# Mutating a nanobody against DinB

The nanobody covers a patch of helices and loops on the damage-inducible protein DinB from Bacillales. This surface mixes acidic side chains with tryptophans and smaller nonpolar groups.

Target sequence: MESLFVYNWQVRDEWFKVCGELSEQQLRQERIGGVGSILNTFFHIVDVESSWIREIEGLEDLEPSLEAHMTLDDVKALSDQYRVTLKEILLQSTAKNEDRIVKVSWQEESYSYGEVLRHVIAHEIHHIGQLSVWAKEIGIERVSANFIGRGLSC

Starting nanobody: QVQLQESGGGLVQSGGSLRLSCAASRNTSSLSIDGWYRQAPGNQRELVASISKSGSTYYVDSVKGRFTISRDIAENTVYLQMNSLNPEDTAVYYCKGNQTRKHQYNSYWGKGTQVTVSS

Structure prediction before any mutation:
Amino acid sequence: MESLFVYNWQVRDEWFKVCGELSEQQLRQERIGGVGSILNTFFHIVDVESSWIREIEGLEDLEPSLEAHMTLDDVKALSDQYRVTLKEILLQSTAKNEDRIVKVSWQEESYSYGEVLRHVIAHEIHHIGQLSVWAKEIGIERVSANFIGRGLSC
Amino acid sequence: QVQLQESGGGLVQSGGSLRLSCAASRNTSSLSIDGWYRQAPGNQRELVASISKSGSTYYVDSVKGRFTISRDIAENTVYLQMNSLNPEDTAVYYCKGNQTRKHQYNSYWGKGTQVTVSS
């Protein structure tokens, strides 16, 4: 299984913990440079990851909605719930799958398996960078971006 | 291009009521108008109320019990009923919509409508 998914999950869970100290207003505050609020950014990360990785196996997209009453804990629960299936899918992947074509059910284009994996990895890292900027603006401690030192070599 | 248009703002005395509405220039199934925000002079734009596609709602503490967000699905229009207004509610009120295509997120803001509550 690609170690960058494990890195992303560790970093995401650390950000859930750090942001768990924020008020509902802070989590819902509209912010510049991303996809709205901190809360919506977590939801967007979780939704995008699930949709793309499920397409690898031709599974139906779950199409979650961020309901207005949902809290950060609710989004964390969604993250944990979805990860069970996604881990199984990613554990069964092999290097010779890299060139396999994945049909994307929501558009006409198709992509290689390897391209889908890297898209999902990169997409989350991009949005985590936005959380780091907002954390500094709010004055809360930022999660380390280091891959080095997490015990995830190859 | 999607444009959002607020209406219903104006000047009202303390204790009065106003009803804001927000409509989109295009009515597409991917567009969801889901919230009202306000910005008073010198402040950041803050959430006032939100409504999901399923109809679940959220209100900030300062407006609970006084404001009601609602949706007319057929007209793709979102309303904010504002009762028991006080001078601290004076702000420019904006609606926000989101257009979601799988894994793409676009947000749209209205131009704003002024609400002024006199003492």
């Amino acid at each position: 299984m690609e170690s960058l998914f494990v890195y992303n999950w560790q970093v995401r869970d650390e950000w859930f913990k750090v942001c768990g100290e924020l008020s509902e207003q802070q989590l819902r505050q509209e912010r510049i440079g991303g996809v709205g609020s901190i809360l919506n950014t977590f939801f967007h990360i979780v939704d995008v990851e699930s949709s793309w990785i499920r397409e690898i196996e031709g599974l139906e997209d779950l199409e979650p909605s961020l309901e207005a009453h949902m809290t950060l804990d609710d989004v964390k629960a969604l993250s944990d719930q979805y990860r069970v299936t996604l881990k199984e899918i990613l554990l069964q992947s092999t290097a010779k799958n890299e060139d396999r074509i994945v049909k994307v059910s929501w558009q006409e284009e198709s992509y290689s398996y390897g391209e889908v994996l890297r898209h999902v990895i990169a997409h989350e890292i991009h949005h985590i960078g936005q959380l780091s900027v907002w954390a500094k603006e709010i004055g809360i401690e930022r999660v380390s971006a280091n891959f080095i030192g997490r015990g995830l070599s190859c | 291009q999607v444009q959002l248009q607020e209406s219903g703002g104006g000047l009202v005395q303390s204790g009065g009521s106003l009803r804001l509405s927000c409509a989109a220039s295009r009515n597409t199934s991917s567009l969801s108008i889901d919230g009202w925000y306000r910005q008073a002079p010198g402040n950041q734009r803050e959430l006032v109320a939100s409504i999901s596609k399923s109809g679940s709602t959220y209100y900030v503490d300062s407006v609970k019990g006084r404001f009601t967000i609602s949706r007319d699905i057929a007209e793709n229009t979102v309303y904010l009923q504002m009762n028991s207004l006080n001078p601290e509610d004076t702000a420019v009120y904006y609606c926000k919509g989101n257009q979601t295509r799988k894994h793409q997120y676009n947000s749209y803001w209205g131009k704003g409508t002024q609400v002024t509550v006199s003492s």

Numbering runs sequentially along each chain and follows no antibody scheme. Every structure and outcome here is computed, and none has been confirmed by experiment.

In the starting model, the binder's CDR2 residues Ser52, Ser54 and Ser56 hydrogen-bond to target Glu67, while its Tyr58 rests against target Arg28 and Ala68. From CDR3, Lys96 pairs with target Glu30, Lys102 pairs with target Asp61 and Glu63, His103 meets target Trp52 and Trp106, and Tyr105 lies against target Val35. The binder's framework covers target Arg28 to Glu30.

Each candidate is made from the best design so far, called the parent, and compared with it.

## Ile51Val/His103Leu

Modeling suggests that Ile51Val/His103Leu greatly loosens binding relative to the parent. In the parent, binder Ile51 only grazes target Ala68, while binder His103 sits against target Trp52 and Trp106. The candidate cannot be placed reliably, so its contacts are unknown. Leucine may suit those tryptophans less well than a flat, polar ring does, but the mutations are not separated here. Neither is kept.

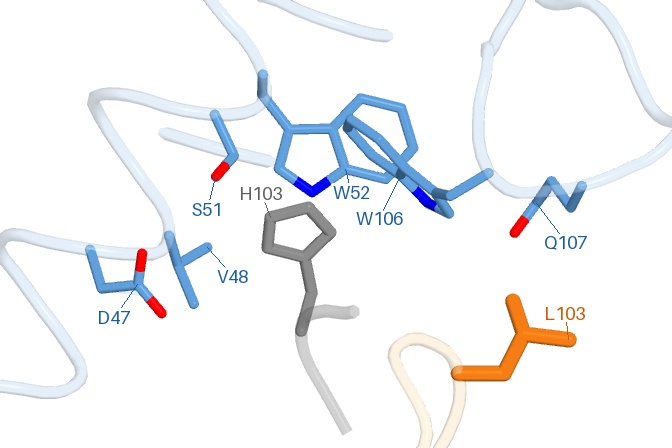
His103Leu overlaid on the parent's pose near target Val48, Trp52 and Trp106, with the old side chain gray, the new one orange and target residues blue. These views use one predicted model apiece and draw its polar contacts as dashes; the text goes by what most predictions agree on, which may be fewer bonds.

## Ser54Asn

Computed for Ser54Asn: much weaker binding. Binder Ser54 hydrogen-bonds to target Glu67 in the parent, and with asparagine the model finds no dependable arrangement. Asparagine can also donate hydrogen bonds, so I infer that the short reach and geometry of serine matter here. Serine stays.

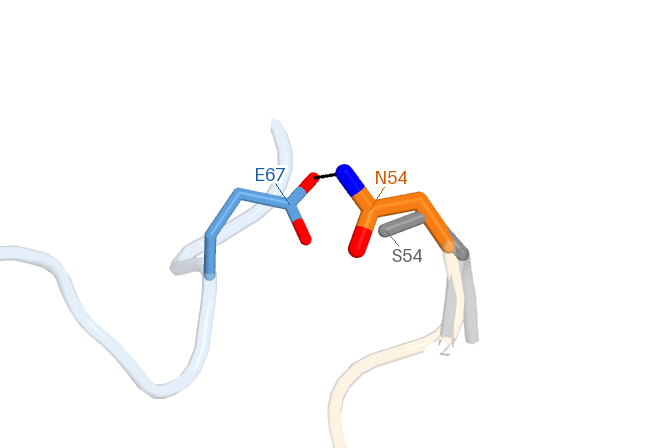
Ser54Asn beside target Glu67.

## Ile51Tyr/Ser56Leu

I'd call Ile51Tyr/Ser56Leu a heavy loser for predicted binding. The parent's Ser56 hydrogen-bonds to target Glu67 and the backbone of target Ala68, which binder Ile51 just brushes. The candidate's placement is uncertain. A leucine side chain cannot form hydrogen bonds, and tyrosine may crowd the base of CDR2, so either could be responsible. The parent stands.

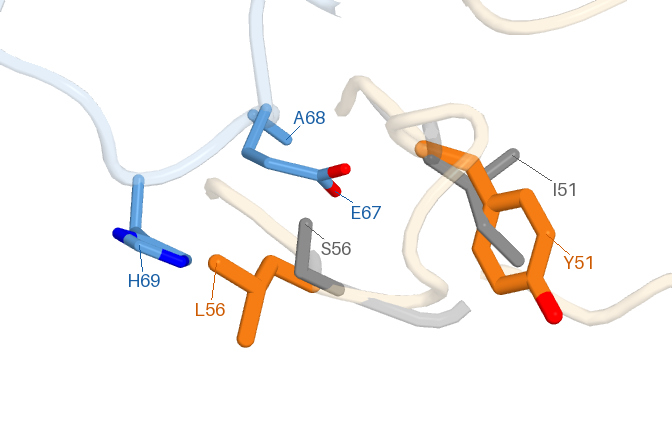
Ile51Tyr/Ser56Leu overlaid on the parent's pose, with target Glu67, Ala68 and His69.

## Gln104Trp

The model suggests that Gln104Trp loosens binding. Binder Gln104 has no persistent target contact, and the tryptophan version yields no trustworthy complex, so contacts do not explain the loss. A bulky ring might disturb the loop between binder His103 and Tyr105. The mutation is dropped.

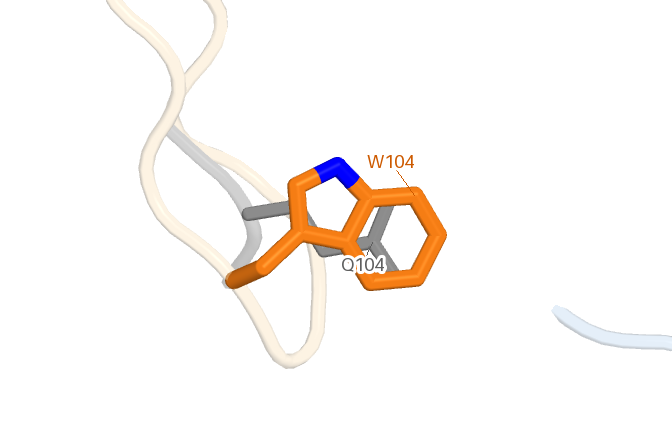
Gln104Trp, with no target residue close enough to draw.

## Thr57Tyr/Asn106Glu

Computed for Thr57Tyr/Asn106Glu: tighter binding. Binder position 57 skims target Ala68 and His69 with either side chain, and binder position 106 has no lasting contact before or after. The contacts leave the gain unexplained, and neither mutation can take individual credit. Both go forward in the new parent.

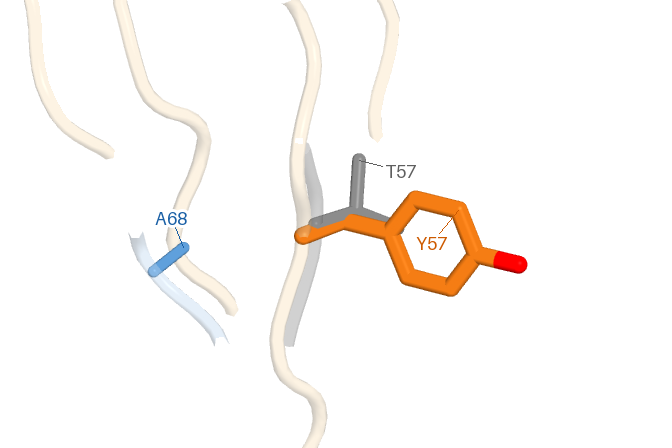
Thr57Tyr beside target Ala68.

## Lys102Leu

On the prediction, I'd call Lys102Leu a loser by a wide margin. Binder Lys102 forms salt bridges with target Asp61 and Glu63 and leans on target Trp106. The leucine version has no reliable pose. Leucine offers hydrocarbon but no charge, which suggests that this acidic spot needs a positive partner. Lysine is retained.

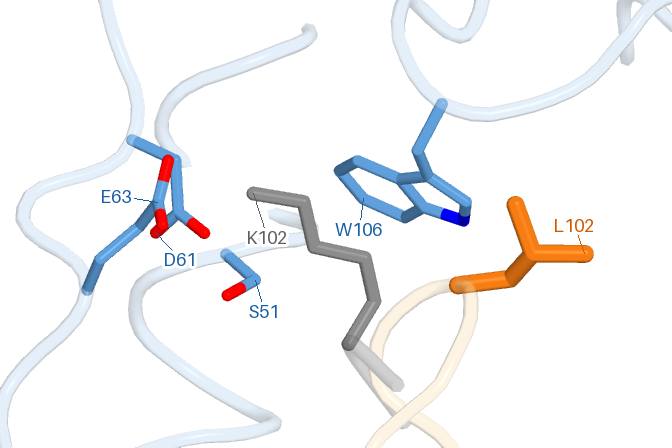
Lys102Leu overlaid on the parent's pose, with target Asp61, Glu63 and Trp106.

## Asn98Ile

The modeled complex suggests that Asn98Ile tightens binding. Neither side chain at this CDR3 position keeps contact with the target, so any benefit is probably indirect. A branched, nonpolar residue might help hold the loop in a useful shape. This candidate becomes the parent.

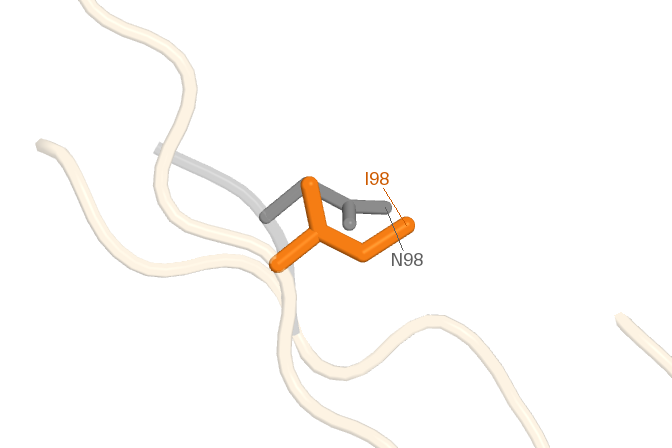
Asn98Ile, with no target residue within drawing range.

## Ile51Gly

Computed for Ile51Gly: far weaker binding. Binder Ile51 makes only glancing contact with target Ala68, yet the glycine version cannot be positioned with confidence. So slight a contact hardly explains the loss. More likely, isoleucine supports CDR2 from within, which would also fit the losses of the pairs containing valine or tyrosine here. Isoleucine stays.

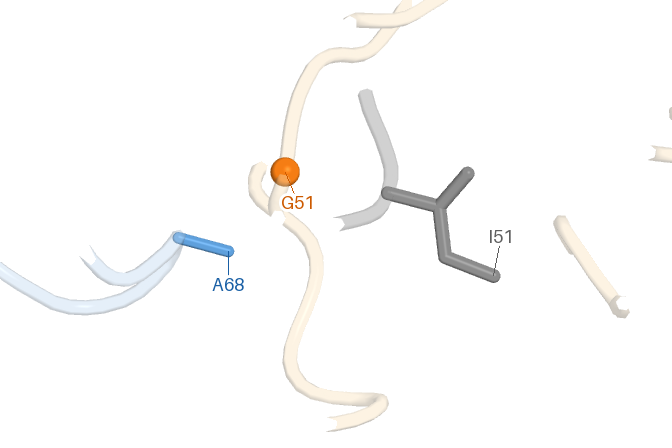
Ile51Gly near target Ala68.

## Tyr105Thr

I'd call Tyr105Thr a major loser for modeled binding. The ring of binder Tyr105 lies against target Val35, whereas threonine holds no consistent contact. The shorter side chain apparently cannot reach that nonpolar surface, even though it keeps a hydroxyl. The parent is unchanged.

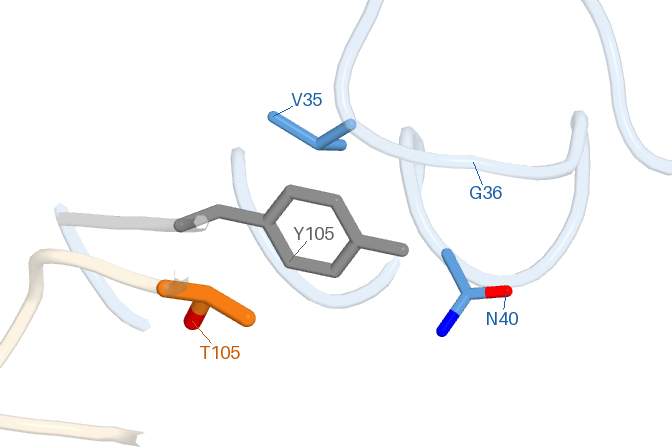
Tyr105Thr with target Val35, Gly36 and Asn40.

## Tyr57Thr

The modeled complex suggests that Tyr57Thr leaves binding about the same. This restores the binder's starting residue, and both side chains lightly touch target Ala68 and His69. With binder Ile98 and Glu106 present, the aromatic ring seems dispensable. The parent keeps Tyr57, since the candidate is no improvement.

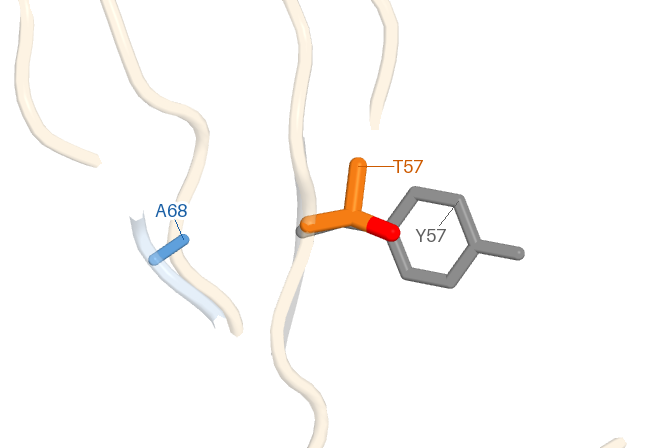
Tyr57Thr beside target Ala68.

## Glu106Asn

Computed for Glu106Asn: essentially unaltered binding. Neither residue at binder position 106 engages the target steadily. Each half of Thr57Tyr/Asn106Glu can therefore be undone alone at little predicted cost. Either half may suffice, or binder Ile98 may now mask their effect. Glu106 remains in the parent.

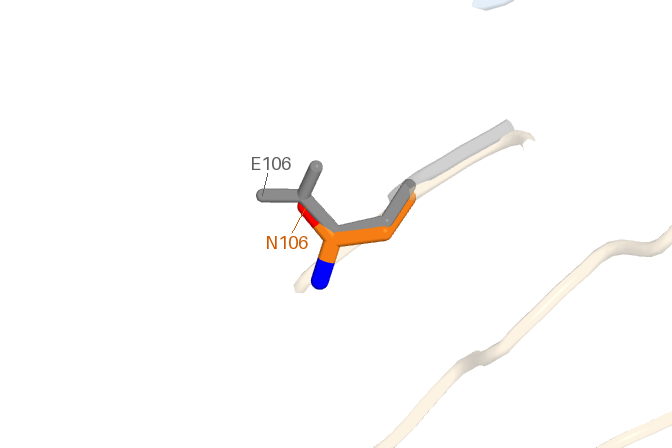
Glu106Asn, with no target residue near enough to show.

## Ser107Asp

I'd call Ser107Asp a severe loser for predicted binding. Binder Ser107 has no regular target partner, but aspartate puts a negative charge close to target Glu30. A hydrogen bond that the parent's His103 makes to target Ser51 also disappears. Repulsion between the carboxylates is the likely cause, perhaps shifting CDR3 as well. The mutation is discarded.

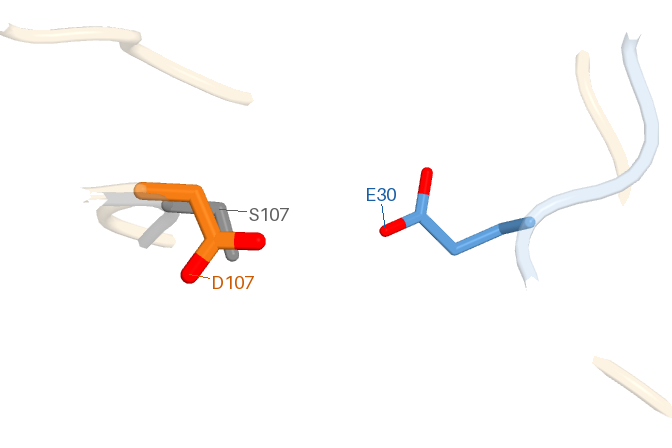
Ser107Asp near target Glu30.

## Ile33Asp/Tyr57Thr

The modeled complex suggests that Ile33Asp/Tyr57Thr loosens binding. Binder Ile33, in CDR1, has no stable contact in this parent, and aspartate only grazes target Leu66. Binder Thr57 still brushes target Ala68 but no longer His69. Because Tyr57Thr alone is neutral in the same parent, Ile33Asp is the likelier cause, plausibly because a charge sits poorly beside leucine. Neither is carried forward.

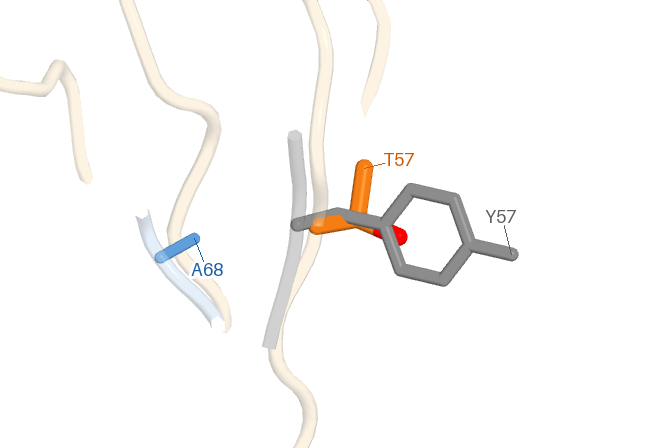
Tyr57Thr shown with target Ala68.

## Asp34Ile

Computed for Asp34Ile: tighter binding. Binder position 34 has no sustained target contact in either form, but the interface changes around it. Binder Ile33 settles against target Leu66, and binder Tyr105 gains a hydrogen bond to target Asn40. Binder His103 leaves target Ser51 and forms a hydrogen bond to target Trp106.

I infer that replacing the charge with a nonpolar side chain alters how CDR1 and CDR3 sit against DinB. This candidate is the new parent.

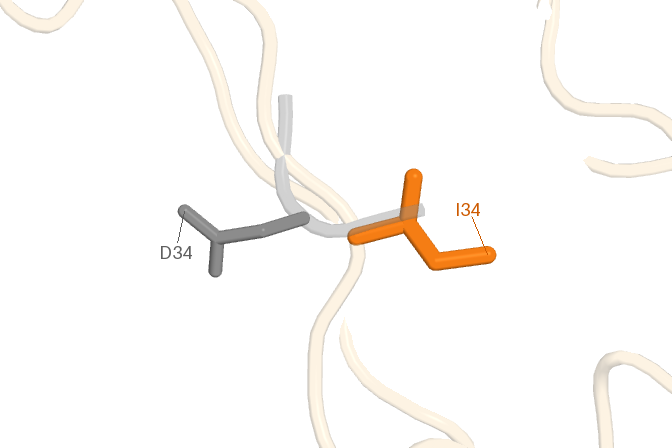
Asp34Ile, with no target residue close enough to appear.

## Tyr57Lys/Tyr58Asp

I'd call Tyr57Lys/Tyr58Asp a loser for computed binding. Binder Lys57 skims target Ala68 and His69 much as tyrosine does. Binder Tyr58 rests on target Arg28 and Ala68, whereas aspartate meets Ala68 and His69, and binder Ser56 loses its packing against that histidine. Removing the ring from the arginine is a plausible cause, though neither mutation is tested alone. The parent keeps both tyrosines.

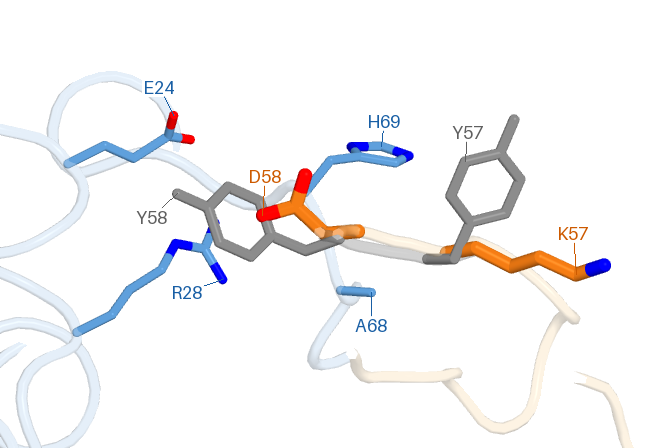
Tyr57Lys/Tyr58Asp with target Glu24, Arg28, Ala68 and His69.

## Ser52Arg/Ser54Ala

Modeling suggests that Ser52Arg/Ser54Ala sharply loosens binding. The parent's Ser52 and Ser54 hydrogen-bond to target Glu67, and no convincing complex emerges after their replacement. Arginine complements glutamate in charge but may be too long for this close approach, while alanine has no hydroxyl to offer. Their shares of the loss are unknown, and the serines stay.

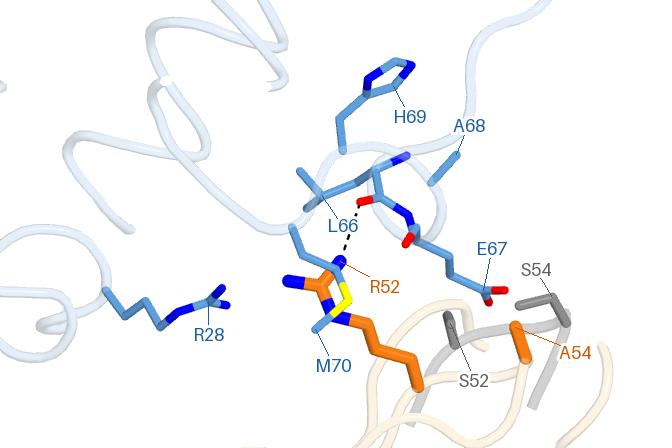
Ser52Arg/Ser54Ala with target Arg28 and the stretch from Leu66 to Met70.

## Ser56Gln/Tyr105His

Computed for Ser56Gln/Tyr105His: little change in binding. Binder Gln56 keeps serine's hydrogen bond and packing with target His69 but loses the bond to target Glu67. Binder His105 gives up tyrosine's hydrogen bonds to target Asn40 and the Val35 backbone, yet fits against target Val35, Asn40 and His44. Elsewhere, binder Ile33 reaches target Glu67, and binder Ser52 bonds to the backbone of target Ala68.

Set beside Tyr105Thr, this suggests that a ring matters more than a hydroxyl at position 105, although the paired mutations could offset each other. The parent stands.

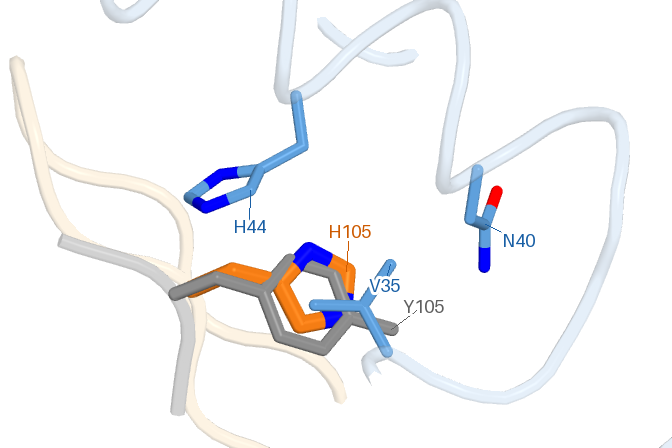
Tyr105His with target Val35, Asn40 and His44.

## Ser32Asn

I'd call Ser32Asn neutral for predicted binding. Either side chain at binder position 32 only just reaches target Leu66. Binder Ile33 gains contact with target Glu67, and binder Ser52 gains a hydrogen bond to the backbone of target Ala68, without an evident benefit. The position appears peripheral, and the mutation is not kept.

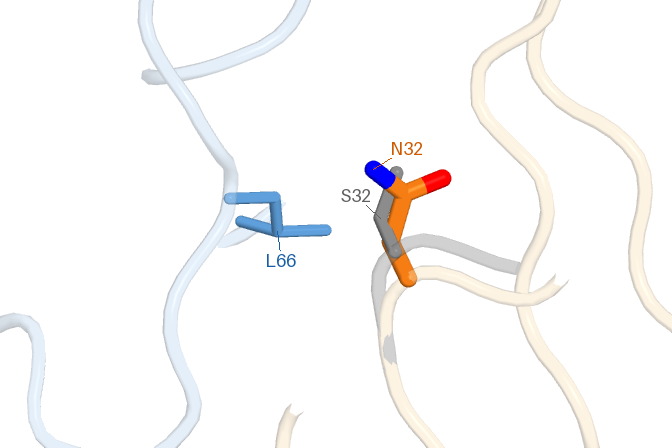
Ser32Asn beside target Leu66.

## The resulting design

The best design carries Asp34Ile/Thr57Tyr/Asn98Ile/Asn106Glu. Its predicted binding is far better than that of the start, and its interface is modeled with confidence. None of these mutated residues makes more than a light target contact, so the gains appear to be indirect.

Final nanobody: QVQLQESGGGLVQSGGSLRLSCAASRNTSSLSIIGWYRQAPGNQRELVASISKSGSYYYVDSVKGRFTISRDIAENTVYLQMNSLNPEDTAVYYCKGIQTRKHQYESYWGKGTQVTVSS

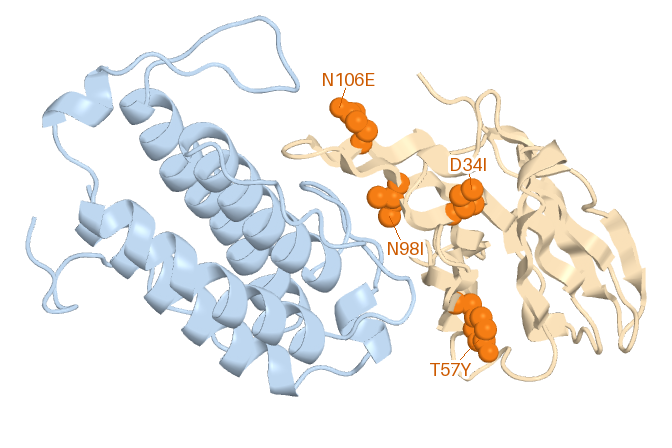
The whole final complex, with DinB pale blue, the nanobody pale orange and side chains that differ from the start as orange spheres.

## What DinB wants from a binder

In CDR2, the predictions favor small hydrogen-bond donors facing target Glu67, especially serine at binder position 54, alongside Ser52. A polar residue suits position 56, next to target His69, and an aromatic ring at 58 probably suits target Arg28.

In CDR3, they favor a positive side chain at binder position 102, near target Asp61, and a ring at 105, against target Val35 and His44. Histidine at 103 fits among target Val48, Trp52 and Trp106, though its contribution is not isolated. Binder Tyr37, Arg45, Leu47, Lys96 and Trp109 cover target Arg28 to Glu30 and remain untested.

Behind these contacts, the predictions favor isoleucine at binder positions 34, 51 and 98, and probably at 33. They argue against an acid at binder position 107, close to target Glu30, and likely against one at 33, beside target Leu66. They also disfavor tryptophan at 104, a short side chain at 105, loss of the charge at 102, and even the modest enlargement of Ser54 to asparagine.